The antibody Fv followed here covered a largely helical, positively charged face of a BON domain-containing protein from Chitinophaga sedimenti, along with an adjoining loop. Both the structures and the binding effects were computed, not measured.

Target sequence: MPQDIKKKIMAAFHRSATIDAKKVQVEIKGNKVVLTGVVRSLLESDDAREAALLAPGVDSVENRLVVEEDELVY

Starting Fv: VH: EVQLVQSGAEVKKPGESLKISCRGSGYTFTDYYIGWVRQMPGKGLEWMGIIEPEDSFTRYSPSFQGQVTISADKSINTAYLQWSSLKASDTAMYYCARDEFDYELVTDFLDYWGQGTLVTVSS VL: DIQMTQSPSSLSASVGDRVTITCRASQSIYDNLNWYQQKPGKTPKLLIYAASTLQSGVPSRFSGSGSGTDFTLTISSLQPEDFATYYCQQGYFVYGLSFGQGTKVEIK

A model of the two together, with the target as the first chain:
Amino acid sequence: MPQDIKKKIMAAFHRSATIDAKKVQVEIKGNKVVLTGVVRSLLESDDAREAALLAPGVDSVENRLVVEEDELVY
Amino acid sequence: EVQLVQSGAEVKKPGESLKISCRGSGYTFTDYYIGWVRQMPGKGLEWMGIIEPEDSFTRYSPSFQGQVTISADKSINTAYLQWSSLKASDTAMYYCARDEFDYELVTDFLDYWGQGTLVTVSS
Amino acid sequence: DIQMTQSPSSLSASVGDRVTITCRASQSIYDNLNWYQQKPGKTPKLLIYAASTLQSGVPSRFSGSGSGTDFTLTISSLQPEDFATYYCQQGYFVYGLSFGQGTKVEIK
Repeated sequence: MPQDIKKKIMAAFHRSATIDAKKVQVEIKGNKVVLTGVVRSLLESDDAREAALLAPGVDSVENRLVVEEDELVY
Repeated sequence: EVQLVQSGAEVKKPGESLKISCRGSGYTFTDYYIGWVRQMPGKGLEWMGIIEPEDSFTRYSPSFQGQVTISADKSINTAYLQWSSLKASDTAMYYCARDEFDYELVTDFLDYWGQGTLVTVSS
Repeated sequence: DIQMTQSPSSLSASVGDRVTITCRASQSIYDNLNWYQQKPGKTPKLLIYAASTLQSGVPSRFSGSGSGTDFTLTISSLQPEDFATYYCQQGYFVYGLSFGQGTKVEIK
């Protein structure tokens, strides 16, 4: 069930030391997962994609996560 | 009916090892985390850590990291809390609890609790 | 990690009083705050999760509110069986699921 896949992915994010599960949204389209949201680094983005790929029943992950940028305005 | 049944009270001396148990029934054991909570005499609740029995993934509170070992044997629906060398300051009530994760709210809560295991460590 | 601070540490109130207990998190936990009741000599019991969701079987005189860092448990009309210690717990962060230090409610 898509809800079961989403639950497993969100639990994996919860388990991760580097992923903030509150800032990542998960959408299930059949066996494809779409990730959206804002993360703090490319490493966090990769960790989220890999955690989602490991979930049972997931064939592919479309990673639309955006990395926060440090900006200095002068 | 969801039940968590803990092993019986323990009276120990400093330096001894101890492993206490928490057996879950009435639900699919590997679908939920098991958390451990300490309550020192006359004090409040302290979260010690969690385990996911399916993978044996564990996470400890910083206060308990390196002080105890949390483990599970999913073949007998049992989680464990273990000390290699007890101290008098380990005297407390120890609860296990089922950690439900609500994925829509992205939150954990302890919905069913074991009866507690009293551990007394004294000379 | 997140520190959870409850106020007050203890209180005395009469049957029928409205009782309010507060819990403050050291950083935002959104709405991920749980409340537990522990009667003397008994195992803790979940009352409320996600700040305001009442656990099944909990009397409607209990309610929770708040978000971010400041949360409140309210007992609208205190009953004799509500003599207990109440604990908040944050239910969000991967670093731990910290409890507050507890609030003891005594009935006058």

Numbering runs sequentially along each chain, not by an antibody scheme. Binder residues are marked heavy or light, and unmarked residues belong to the target.

At the start, heavy CDR-H3 lay across a helix bearing Q3, K6, K7, M10, A11 and H14 and reached A21 and K22. Heavy CDR-H2 gathered around R15, while the light chain met D20 and K22. Each mutant was made from, and compared with, the reference: the best design so far.

## Mutant 1

Light V94->Y replaced a CDR-L3 valine that only grazed H14, S16 and I19. The prediction classed it as affinity-enhancing, and it became the reference. The tyrosine rested against I19 and D20, probably because its larger ring spanned a gap that valine could not. Heavy E104 also gained a salt bridge to K6.

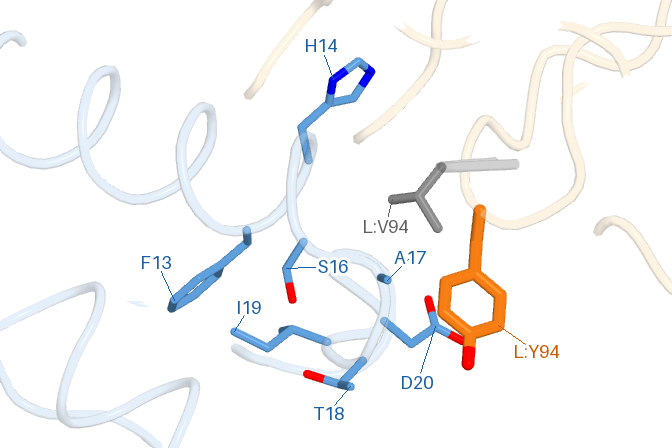
Light V94->Y near H14, S16, I19 and D20, with the old side chain gray, the new one orange and target residues blue. The close-ups each come from a single predicted structure, whose polar contacts are dashed; some don't hold up in repeat predictions, and the text doesn't count them.

## Mutant 2

Heavy Y33->F removed the hydroxyl from a CDR-H1 ring that lay against H14 and hydrogen-bonded to it. This was a predicted loss for binding. Phenylalanine left H14 and only brushed R15, suggesting that the hydroxyl had helped seat the ring.

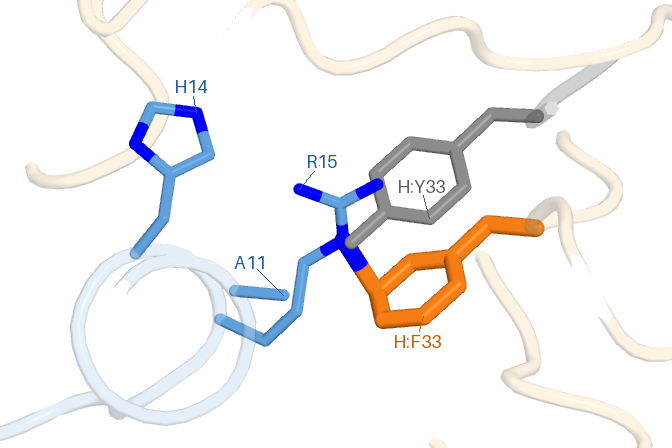
Heavy Y33->F with A11, H14 and R15.

## Mutant 3

Heavy E52->Y replaced a salt-bridge partner of R15, and light Y94->V removed the ring against I19 and D20. The variant was expected to bind less strongly than the reference. Heavy Y52 touched R15 without pairing its charge, light V94 just reached S16, and heavy Y33 moved from H14 to R15. Undoing the first mutant's gain probably contributed, so the cost of heavy Y52 alone was unclear.

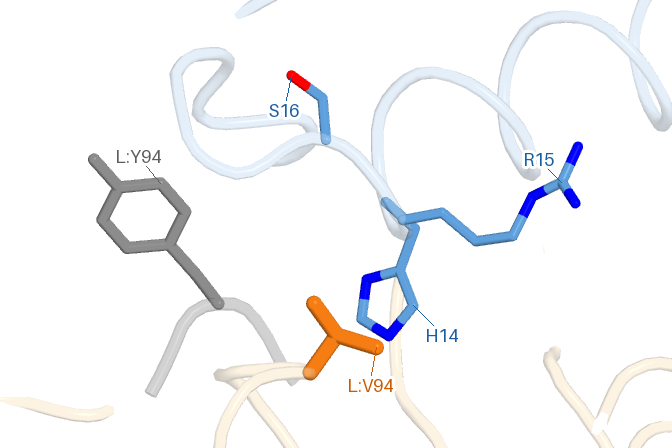
Light Y94->V near H14, R15 and S16, with the old binder laid onto the new pose.

## Mutant 4

Heavy Y103->N shortened a CDR-H3 residue that hydrogen-bonded to Q3 and lay against K6, K7 and M10. The model classed it as roughly affinity-neutral, and the reference stood. Asparagine kept only M10, while light Y94 and light Y95 picked up R40. Either these contacts compensated, or the ring contributed less than its footprint suggested.

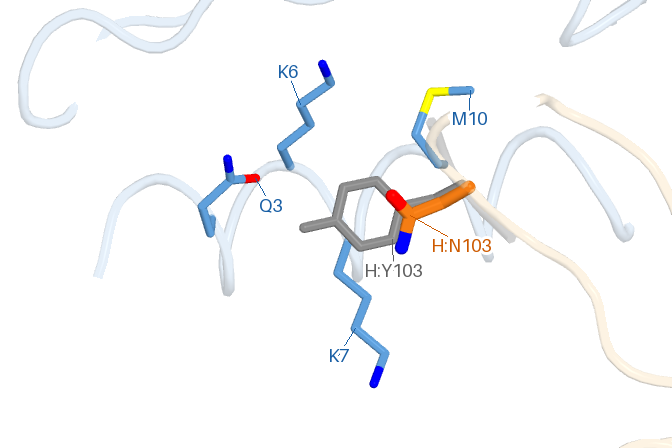
Heavy Y103->N with Q3, K6, K7 and M10.

## Mutant 5

Heavy L105->K changed a residue that hydrogen-bonded to K22 through its backbone. The substitution was a computed loss for binding. That bond survived, and the contacts did not explain the result. Added positive charge may have been unwelcome near this lysine-rich face.

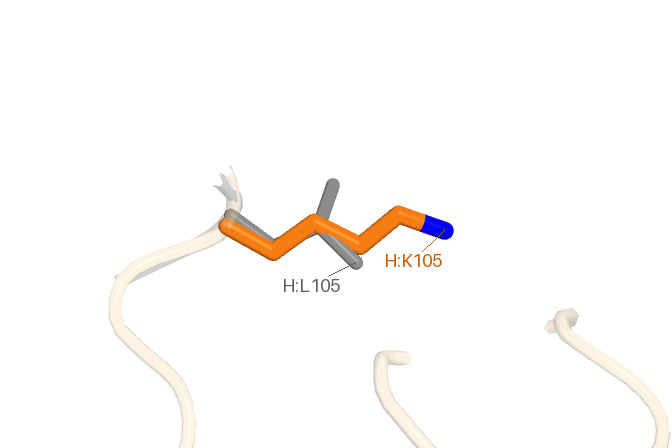
Heavy L105->K, with no target residue close enough to be drawn.

## Mutant 6

Heavy D55->R reversed a charge paired with R15, while heavy Y103->H shrank the ring beside Q3, K6, K7 and M10. This variant was predicted to bind more weakly than the reference. Histidine kept all but Q3, whereas heavy R55 found no stable partner. R15 lost heavy E52 and paired with heavy D99 instead. Repulsion between the arginines was a plausible cause, though not an isolated one.

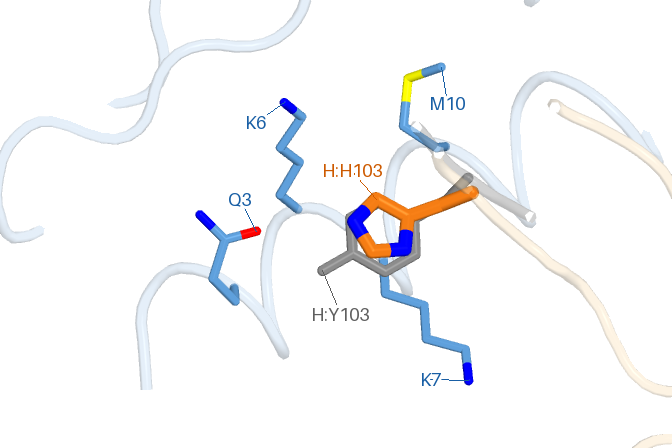
Heavy Y103->H with Q3, K6, K7 and M10.

## Mutant 7

Heavy D55->L removed an acid from R15, and heavy Y103->R replaced the tyrosine lying across K6, K7 and M10. The pair was classed as strongly affinity-reducing in the prediction. The model could not place the Fv reliably, so no new contacts could be read. Losing an acid and adding a base both plausibly worked against a positive surface.

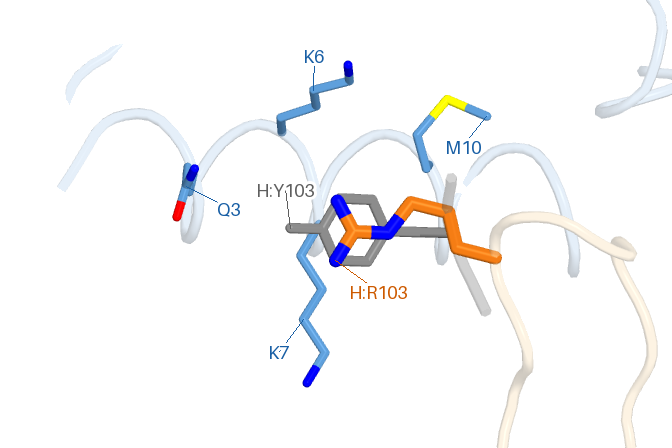
Heavy Y103->R with Q3, K6, K7 and M10.

## Mutant 8

Heavy F101->L, light F93->N and light Y94->M replaced rings that touched M10 and H14, H14 alone, and I19 and D20, respectively. Together they were a large predicted loss for binding. No dependable binding arrangement emerged. Stripping so much aromatic surface from around H14 may have undermined the interface, but no one substitution could be blamed.

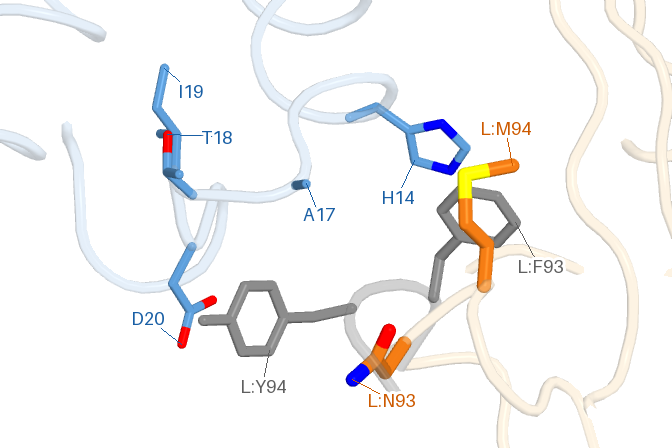
Light Y94->M and F93->N near H14, I19 and D20, with the variant laid onto the earlier design's pose.

## Mutant 9

Heavy Y103->F removed the hydroxyl bonded to Q3, and light Y94->V took the ring away from I19 and D20. The variant seemed, in the model, to bind less strongly than the reference. Phenylalanine kept K6, K7 and M10, but valine only skimmed I19. Since heavy position 103 had tolerated asparagine, the valine was the likelier cause.

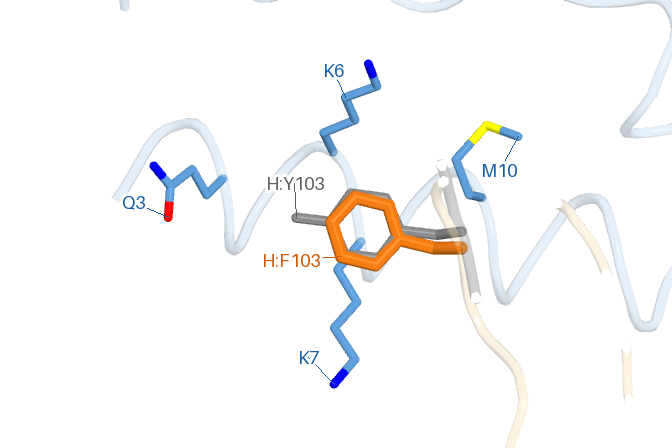
Heavy Y103->F with Q3, K6, K7 and M10.

## Mutant 10

Heavy Y33->N and heavy D108->E changed residues that each touched and hydrogen-bonded to H14. The computed effect was affinity-reducing. Glutamate kept H14 and added a salt bridge to R15, but asparagine only brushed R15. The Fv shifted, and heavy D55 and heavy F57 lost R15, so the new bridge apparently came at the expense of existing contacts.

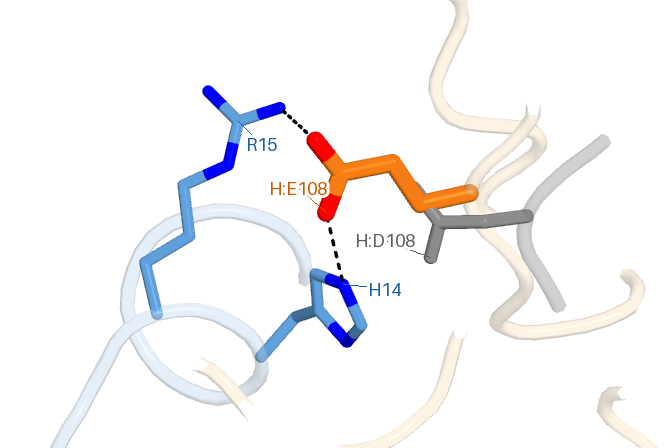
Heavy D108->E with H14 and R15.

## Mutant 11

Heavy L105->F changed the residue whose backbone bonded to K22, and light Y30->E replaced a CDR-L1 ring against that lysine. The pair was a predicted loss for binding. The backbone bond held, and light E30 both touched K22 and formed a salt bridge with it, while heavy E104 lost K6. An exposed ion pair may not have repaid the loss of a ring, though the phenylalanine could also have been responsible.

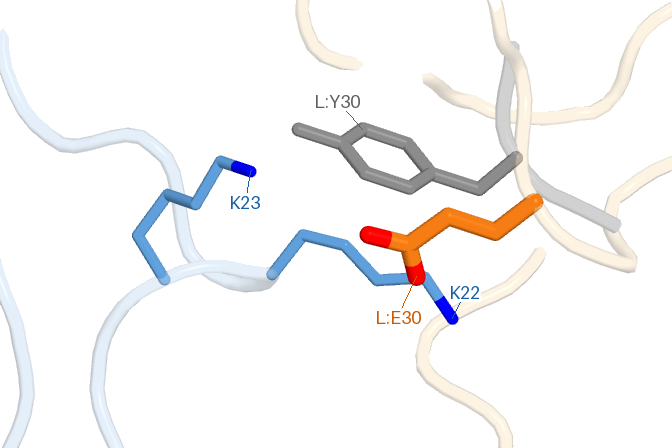
Light Y30->E with K22 and K23.

## Mutant 12

Heavy F57->L replaced the CDR-H2 ring lying against R15. The model expected weaker binding than for the reference. Leucine scarcely reached R15, and heavy D55 lost its salt bridge there. A flat aromatic face suits arginine's guanidinium group and probably helped hold it near the acids.

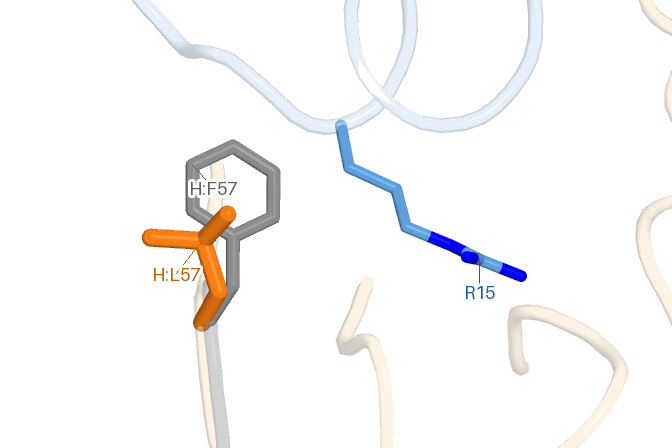
Heavy F57->L beside R15, with the old binder laid onto the new pose.

## Mutant 13

Heavy Y103->H altered the ring across K6, K7 and M10, while light D31->Y removed an acid paired with K22. The prediction classed this mutant as strongly affinity-reducing. Its position on the target was too uncertain to interpret. Histidine had kept most of its contacts in mutant 6, hinting that the bulky, uncharged light Y31 was poorly accommodated.

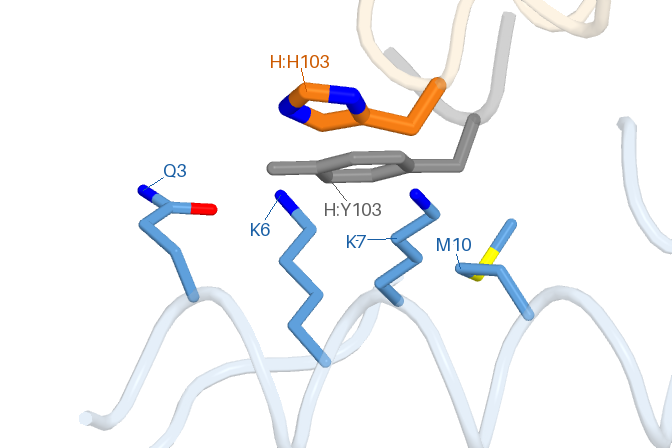
Heavy Y103->H near Q3, K6, K7 and M10, with the variant laid onto the earlier design's pose.

## Mutant 14

Heavy Y103->F removed the hydroxyl at Q3, heavy V106->G the side chain against A21 and K22, and light Y94->G the ring against I19 and D20. This was a large computed loss for binding. No trustworthy complex was obtained. The glycines probably both removed packing surface and loosened their loops.

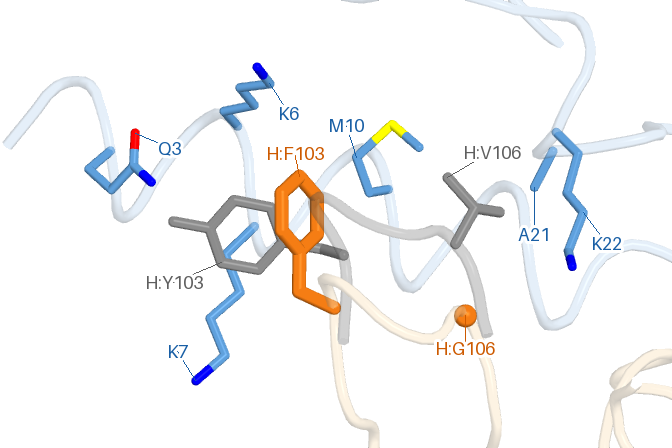
Heavy Y103->F and V106->G with Q3, K6, K7, M10, A21 and K22.

## Mutant 15

Heavy F101->Y added a hydroxyl to the ring against M10 and H14, heavy E104->Y replaced the partner of K6, and heavy L105->E changed the residue backbone-bonded to K22. The variant was predicted to bind more strongly and became the reference.

Heavy Y101 kept its packing and hydrogen-bonded to the M10 backbone, heavy Y104 only grazed Q3, and heavy E105 kept the bond to K22. Light Y94 and light Y95 reached R40, while heavy Y33 lost its hydrogen bond to H14. The new hydroxyl and an acid near K22 were both plausible contributors, but neither was tested alone.

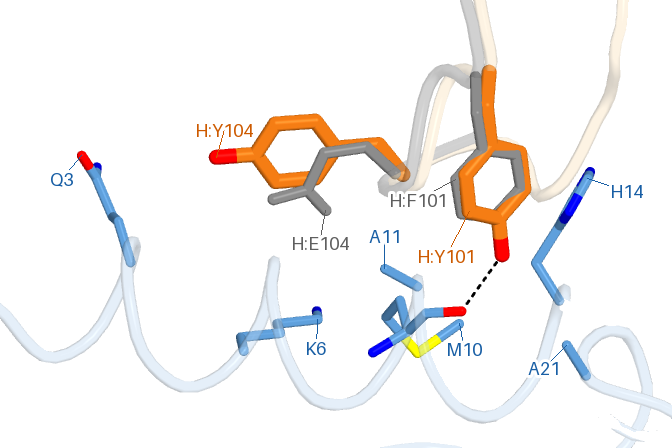
Heavy F101->Y and E104->Y with Q3, K6, M10, A11, H14 and A21.

## Mutant 16

Heavy F57->L removed the ring at R15, and heavy Y103->Q the ring across K6, K7 and M10. The model classed the pair as strongly affinity-reducing. It gave no reliable placement for the Fv. The leucine had already been unfavorable alone, and losing a second ring may have compounded that.

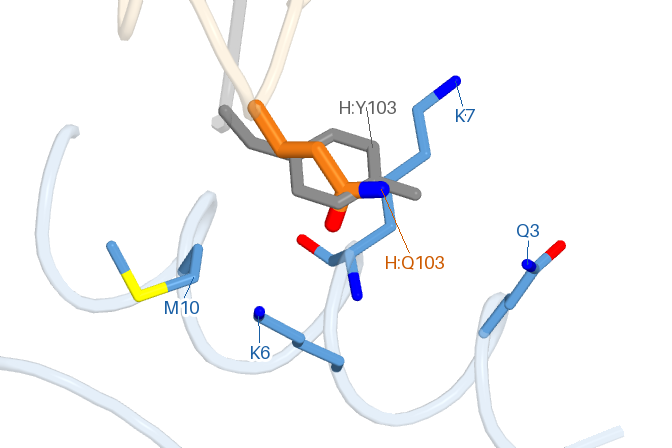
Heavy Y103->Q with Q3, K6, K7 and M10.

## Mutant 17

Heavy Y104->E restored the original acid in place of a ring that grazed Q3, and light N32->L replaced a hydrogen-bond partner of K22. Together they were a predicted gain for binding and were carried forward. Glutamate only brushed K6, leucine lay against K22, and light D31 lost its salt bridge there. Nonpolar contact with the lysine's hydrocarbon stem may have helped, as may the restored negative charge.

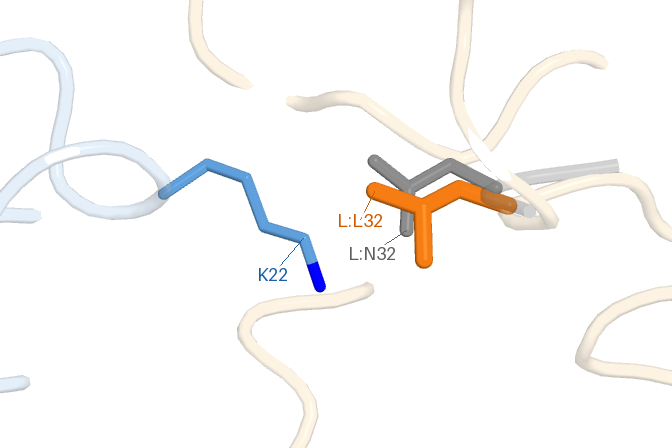
Light N32->L beside K22.

## The final design

Mutant 17 was the best overall, with a confidently modelled interface and predicted binding far better than the starting Fv's. It carried heavy F101->Y, heavy L105->E, light N32->L and light V94->Y.

Final Fv: VH: EVQLVQSGAEVKKPGESLKISCRGSGYTFTDYYIGWVRQMPGKGLEWMGIIEPEDSFTRYSPSFQGQVTISADKSINTAYLQWSSLKASDTAMYYCARDEYDYEEVTDFLDYWGQGTLVTVSS VL: DIQMTQSPSSLSASVGDRVTITCRASQSIYDLLNWYQQKPGKTPKLLIYAASTLQSGVPSRFSGSGSGTDFTLTISSLQPEDFATYYCQQGYFYYGLSFGQGTKVEIK

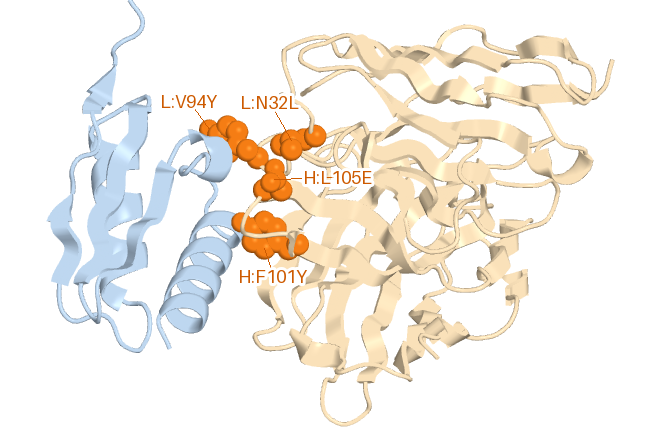
The final complex, with the target pale blue, the binder pale orange and side chains differing from the start as orange spheres.

## What the target wants

The predictions favored aromatic cover around M10 and H14, from heavy Y33, heavy Y101 and light F93, with heavy D108 hydrogen-bonding to H14. At R15 they favored the acids heavy E52 and heavy D55 beside the ring of heavy F57. The clearest single gain was tyrosine at light 94, against I19 and D20.

Around K22, the favored design combined packing from heavy V106 and light Y30, L32 and Y92 with a backbone hydrogen bond from heavy E105. Heavy 103 was more forgiving, accepting asparagine when changed alone.

The predictions argued against adding positive charge, shrinking the rings at heavy 57 or light 94, replacing heavy Y33, and stripping several packing side chains at once. An extra salt bridge was no guarantee of better predicted binding, even on this positive surface.